Student: How can a nanobody grip a site that mixes charged side chains, exposed backbone and small hydrophobic patches? The target is a barrier-to-autointegration factor-like protein from Anthophila.

Target sequence: MSSTSQKHKNFVAEPMGDKPVTDLAGVGEVLGRRLEAAGFDKAYVVLGQYLVLKKNRELFQEWMKDACSANAKQSSDCYQCLSDWCEEFL

Starting nanobody: QVQLVETGGGLVQPGGSLRLSCTASGFTISYPSTHWVRQAPGKGLEWLSGIKAARNRTFYADSVKGRFTISRDNAKNTLYLQMNSLQPDDTAVYFCAKGFMSGGELMAHYWGQGTQVTVSS

Folding the sequences together gives this model.
Amino acid sequence: MSSTSQKHKNFVAEPMGDKPVTDLAGVGEVLGRRLEAAGFDKAYVVLGQYLVLKKNRELFQEWMKDACSANAKQSSDCYQCLSDWCEEFL
Amino acid sequence: QVQLVETGGGLVQPGGSLRLSCTASGFTISYPSTHWVRQAPGKGLEWLSGIKAARNRTFYADSVKGRFTISRDNAKNTLYLQMNSLQPDDTAVYFCAKGFMSGGELMAHYWGQGTQVTVSS
Repeated sequence: MSSTSQKHKNFVAEPMGDKPVTDLAGVGEVLGRRLEAAGFDKAYVVLGQYLVLKKNRELFQEWMKDACSANAKQSSDCYQCLSDWCEEFL
Repeated sequence: QVQLVETGGGLVQPGGSLRLSCTASGFTISYPSTHWVRQAPGKGLEWLSGIKAARNRTFYADSVKGRFTISRDNAKNTLYLQMNSLQPDDTAVYFCAKGFMSGGELMAHYWGQGTQVTVSS
């Protein structure tokens, strides 16, 4: 896909460990601070939400819009980053 | 220094077999997934097979399914491709790659330099 960024590739390259939420594709400093304020300070916490929503794209992207005011591109990039990570590691 | 080195190529008769090896140094072969890709003379890259980190899941292109088997040995940091029932149109340079699949495309972080396989009577 033409939307696959270096940030996306870097995230999927290895186990996520304790990586901050801002390591997720689509999540910059602004969205990261908003997610941190909502209790989502680590990538693995956002993964938890993705899994609780059963990997449903529409539900996850709507949650991001509600939780951190993500626009459509940001939430789509984050969703795809987590989806690709899960395909490699889960 | 991160490096992938393919070996095991050569000349083989139609119907024959070869086993390719790809040895990694500077990183572990176990994640993300590792893949075999080939490039026939005058053609583009063709993804053949991958083995994912999770649960050692293996995947194959339809063109090689049933004839080729991917495997890895984490202790030797080595990826293998067992190729059986080789035909002249399997002639290509074979590369190993470290990366992941996204939307049907291989997003490779590292490539080997390739090994030539020639199938000819």

Tutor: It has to replace the water around polar groups while fitting the nonpolar surfaces. All structures and binding effects here come from computation, not experiment. Numbering is sequential along each chain, and the baseline is the best design so far.

Student: Does P32W/R55K leave binding intact?

Tutor: No, predicted binding falls sharply. The binder's P32, in CDR1, rests against target A13 and E88, while its R55, in CDR2, hydrogen-bonds to target L90's backbone. No reliable pose emerges afterward, and neither change can be blamed alone.

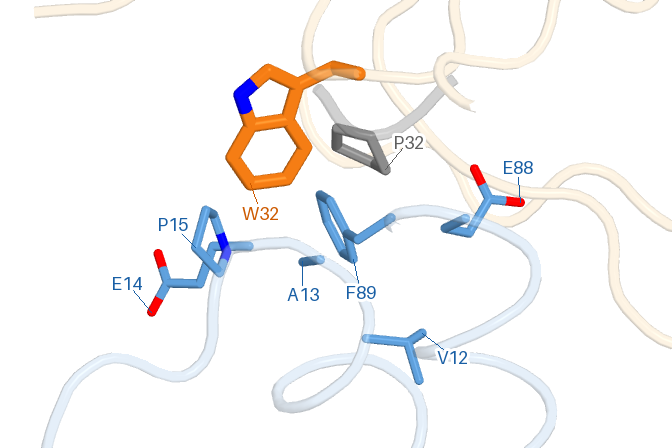
P32W near target A13, E88 and F89, with the old side chain gray, the new orange and target residues blue. Each close-up shows one of several predicted models, with close polar atoms joined by dashes; the text goes by what most predictions agree on, which may be fewer bonds.

Student: Does P32N do anything to binding?

Tutor: Not really, it's predicted to be neutral, so proline stays. Asparagine finds no steady partner, and the binder loses Y31's contacts with target E14 and F89 and S33's backbone bond to target E88. A new hydrogen bond from binder K52 to target E87's backbone may compensate.

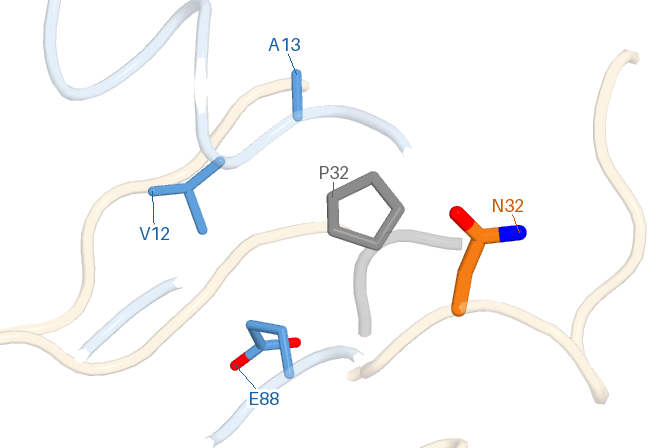
P32N near target V12, A13 and E88.

Student: Is A54R likely to hurt the interaction?

Tutor: No, the modelled interaction stays about the same. In CDR2, alanine bonds backbone to backbone with target E88 and lies against F89 and L90. Arginine only grazes F89, and binder R57 loses its bond to target E87's backbone. The contacts don't explain this tolerance, and the baseline stands.

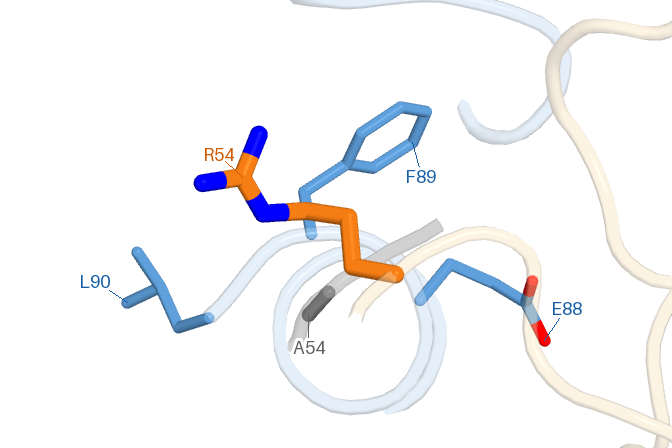
A54R near target E88, F89 and L90.

Student: Does P32A leave binding intact?

Tutor: No, it badly impairs predicted binding. Proline's fit against target A13 and E88 gives way to an uncertain pose. Since asparagine is tolerated, loop shape may matter more than those contacts.

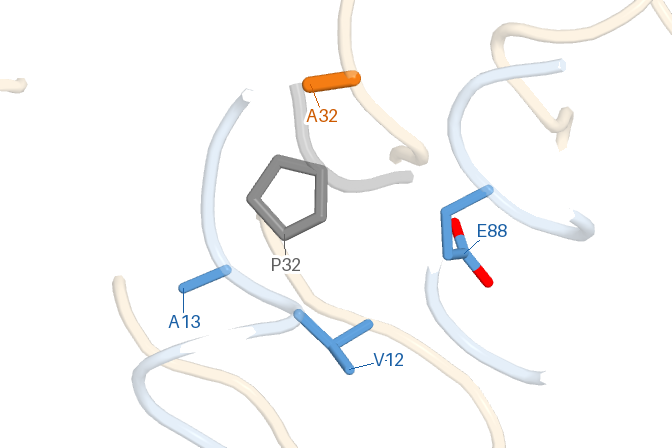
P32A near target V12, A13 and E88.

Student: Does A54K affect binding at all?

Tutor: Not really, it's computed as neutral and isn't kept. Lysine merely brushes target E88, F89 and L90, and binder Y31 loses contact with target E14. As with arginine, alanine's close fit seems dispensable.

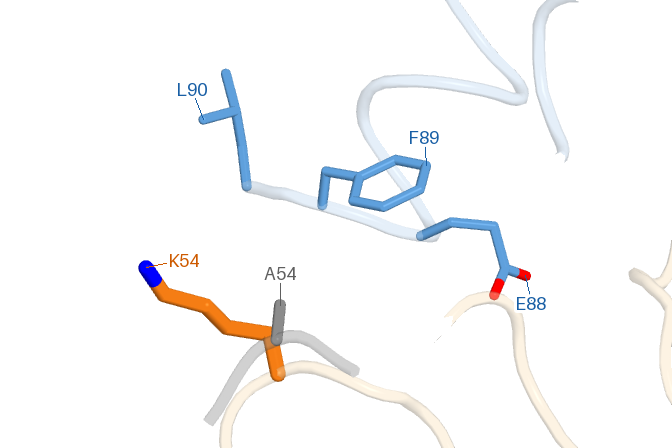
A54K near target E88, F89 and L90.

Student: Is R55K/F100G likely to hurt?

Tutor: Yes, the predicted loss is large, with no dependable pose. In CDR3, F100 nestles among target H8, K9, V12, D84 and E88. Glycine presumably leaves that space empty, though altering R55, which bonds to target L90, may also contribute.

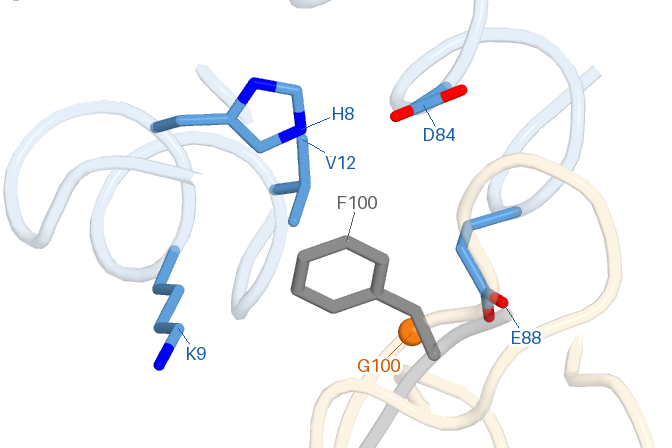
F100G near target H8, K9, V12, D84 and E88.

Student: Does K52R leave binding intact?

Tutor: Yes, and it improves predicted binding, so R52 joins the baseline. The CDR2 lysine hardly reaches target E87 and E88. Arginine lies against E87, forms a salt bridge with it and hydrogen-bonds to its backbone. Its broad guanidinium group plausibly suits this cluster of oxygens better.

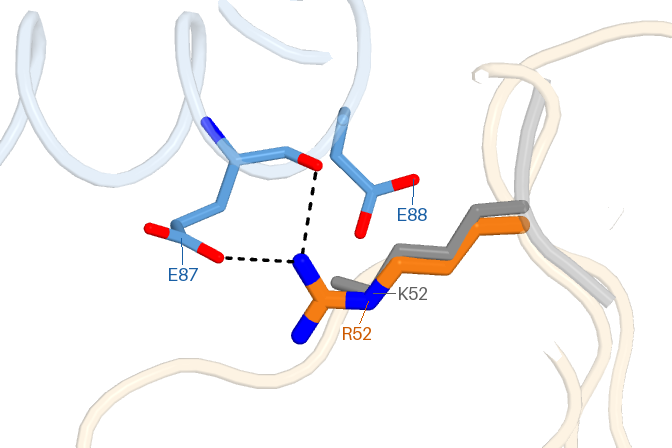
K52R near target E87 and E88.

Student: Does Y31W/H109Q do anything?

Tutor: Yes, it weakens modelled binding. Tryptophan keeps tyrosine's contacts with target P15 and F89 but loses E14. In CDR3, H109 bonds to target K9's backbone and leans on K9 and A13, which glutamine only skims. Either loss could matter.

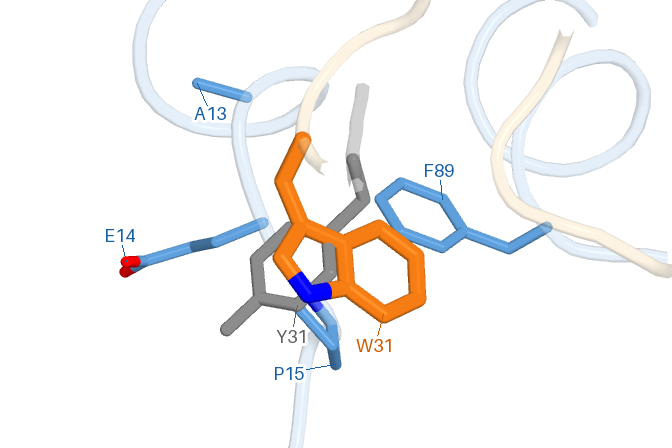
Y31W near target E14, P15 and F89.

Student: Is S33W likely to hurt the interaction?

Tutor: Yes, it's expected to hurt greatly. The CDR1 serine hydrogen-bonds to target E88 through both backbone and side chain. Tryptophan yields no trustworthy pose, perhaps because its bulk keeps E88 from the loop's backbone.

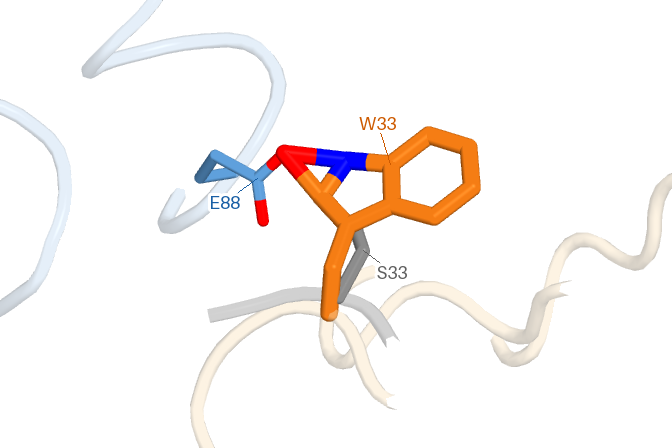
S33W near target E88.

Student: Does Y31R leave binding intact?

Tutor: No, it impairs predicted binding. Tyrosine covers target E14, P15 and F89, whereas arginine leaves the pose uncertain. This baseline may rely on the ring's packing.

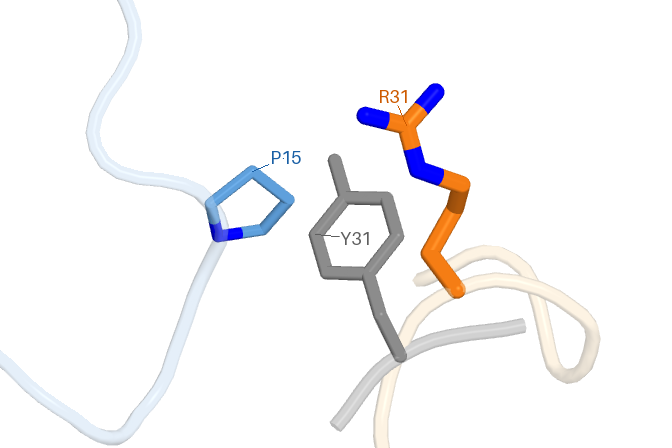
Y31R near target P15, with the old binder laid onto the new pose.

Student: Does R52N/H109W affect binding?

Tutor: Yes, computed binding weakens, and no clear pose remains. Asparagine cannot make arginine's salt bridge to target E87, and tryptophan may not fit histidine's place beside target K9 and A13. This round doesn't separate the two.

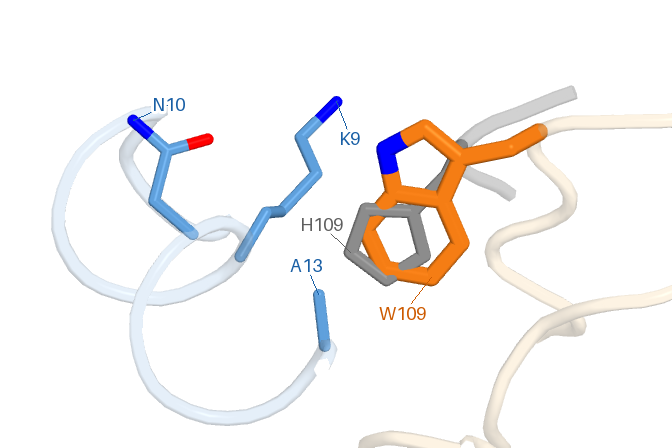
H109W near target K9, N10 and A13.

Student: Is S33H/F100M likely to hurt?

Tutor: Yes, predicted binding drops steeply, and the pose is unresolved. Histidine may crowd target E88 where serine bonds to it, while flexible methionine may poorly replace the flat ring against target H8, K9 and V12.

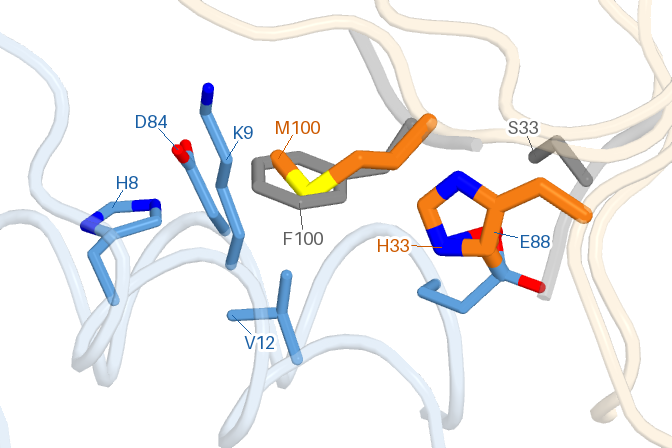
S33H/F100M near target H8, K9, V12, D84 and E88.

Student: Does Y31I/F100D leave binding intact?

Tutor: No, modelled binding is far worse, without a reliable pose. The binder gives up one ring beside target P15 and F89 and another beside target V12. Aspartate may also repel target D84 and E88.

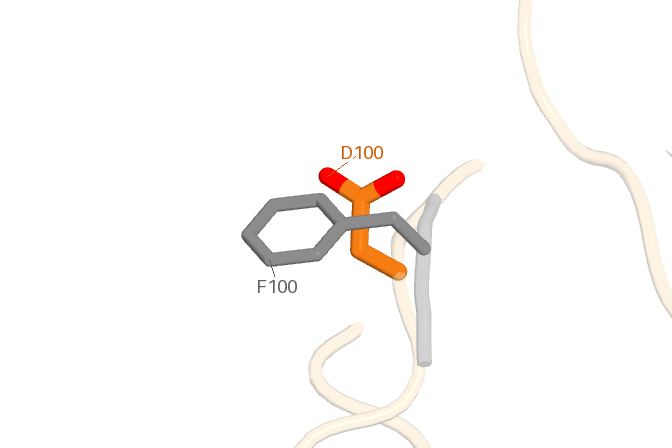
F100D, with the old binder laid onto the new pose.

Student: Does M107F/A108Q do anything?

Tutor: Yes, this CDR3 pair weakens predicted binding. Phenylalanine settles against target T4 and K9, where methionine only grazes K9, but glutamine loses alanine's backbone hydrogen bond to K9 and finds no steady contact. That loss may outweigh the added packing.

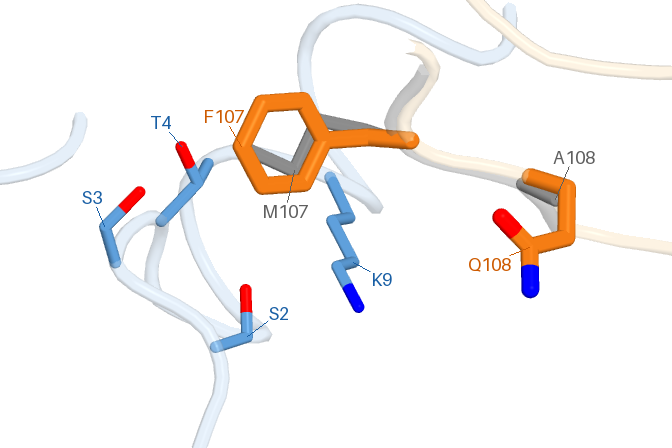
M107F/A108Q near target T4 and K9.

Student: Is R55M/F100D likely to hurt?

Tutor: Yes, the expected damage is severe, and no pose is convincing. Methionine's side chain cannot donate arginine's hydrogen bond to target L90, and aspartate replaces the ring with a negative charge beside target D84 and E88. Both could contribute.

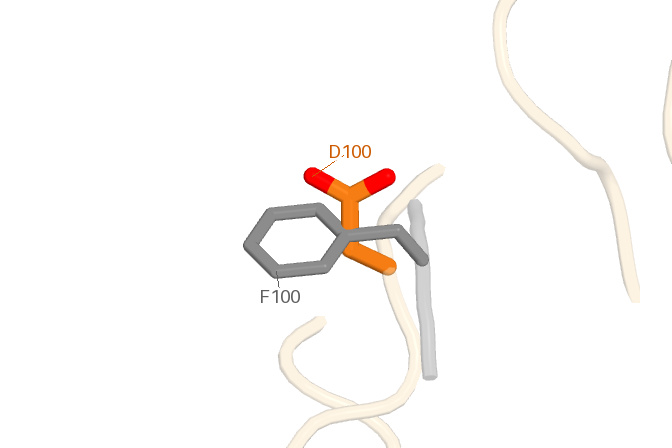
F100D, with the old binder overlaid on the new pose.

Student: Does P32A/S33G leave binding intact?

Tutor: Yes, and predicted binding improves greatly, so both join the baseline. Alanine only brushes target A13 and E88, and glycine keeps just the backbone bond to E88. However, binder R52 and A53 now press against E88, with A53 adding a backbone hydrogen bond. Binder Y31 loosens from target E14 and F89, and binder F100 from E88. Since P32A alone fares badly on the earlier baseline, glycine may let E88 settle closer to CDR2, but no round isolates it.

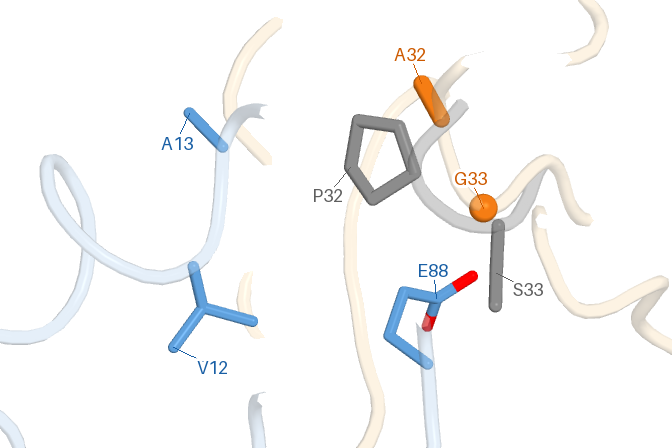
P32A/S33G near target V12, A13 and E88.

Student: Does Y31R/G103Q affect binding?

Tutor: Yes, it strengthens predicted binding, and both are kept. Arginine rests on target P15, and the CDR3 glutamine reaches target Q80, where glycine has no steady contact. Tyrosine hardly touches the target in this baseline, so replacing it may cost less than before. Neither change can take sole credit.

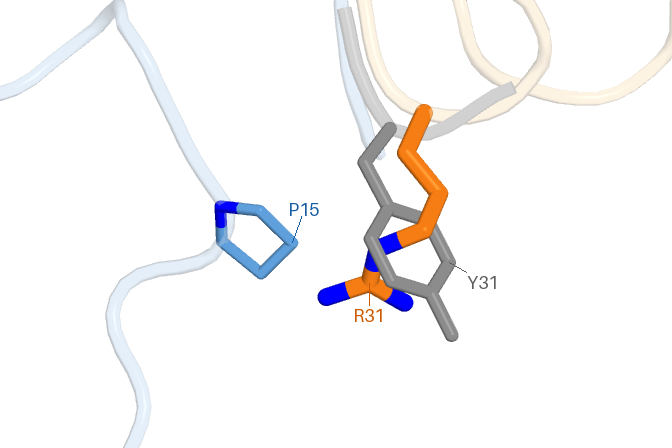
Y31R near target P15.

Student: Is R52Y/R55P likely to hurt?

Tutor: Yes, computed binding is far worse, with no settled pose. Tyrosine cannot keep R52's salt bridges, now to both target E87 and E88. Proline gives up R55's bond to target L90 and may distort CDR2.

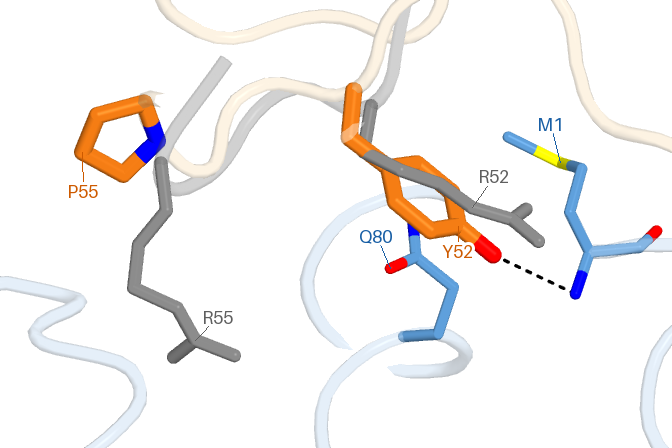
R52Y/R55P with target M1 and Q80, the old binder laid onto the new pose.

Student: Which design is best overall?

Tutor: The one carrying Y31R/P32A/S33G/K52R/G103Q, predicted to bind far better than the start, with a confidently modelled interface.

Final nanobody: QVQLVETGGGLVQPGGSLRLSCTASGFTISRAGTHWVRQAPGKGLEWLSGIRAARNRTFYADSVKGRFTISRDNAKNTLYLQMNSLQPDDTAVYFCAKGFMSQGELMAHYWGQGTQVTVSS

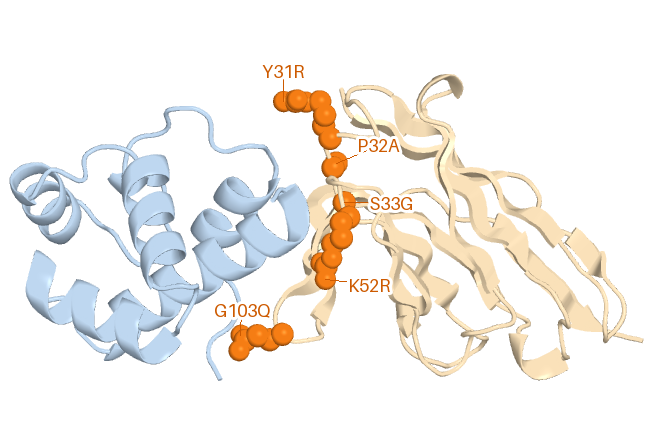
The final complex, with the target pale blue, the binder pale orange and side chains that differ from the start as orange spheres.

Student: What does this target want from a binder?

Tutor: The predictions favor arginine at binder position 52, pairing with target E87 and E88, and a small A32/G33 pair, with the backbones of binder G33, A53 and A54 all bonding to E88. They also favor keeping binder F100 against target H8, K9, V12 and D84, although it is never changed alone. Around that core, the binder's R55, R57, K98 and H109 hydrogen-bond to target backbone, its S102 bonds to target D84 and its A108 backbone to target K9. Binder R31 and Q103 add packing, while position 54 tolerates long basic side chains.

The predictions disfavor bulk at binder position 33 and combinations that remove F100's ring or replace R52, R55 or H109. At positions 31 and 32, the same change can appear in both better and worse designs, so judge each alongside the changes that accompany it.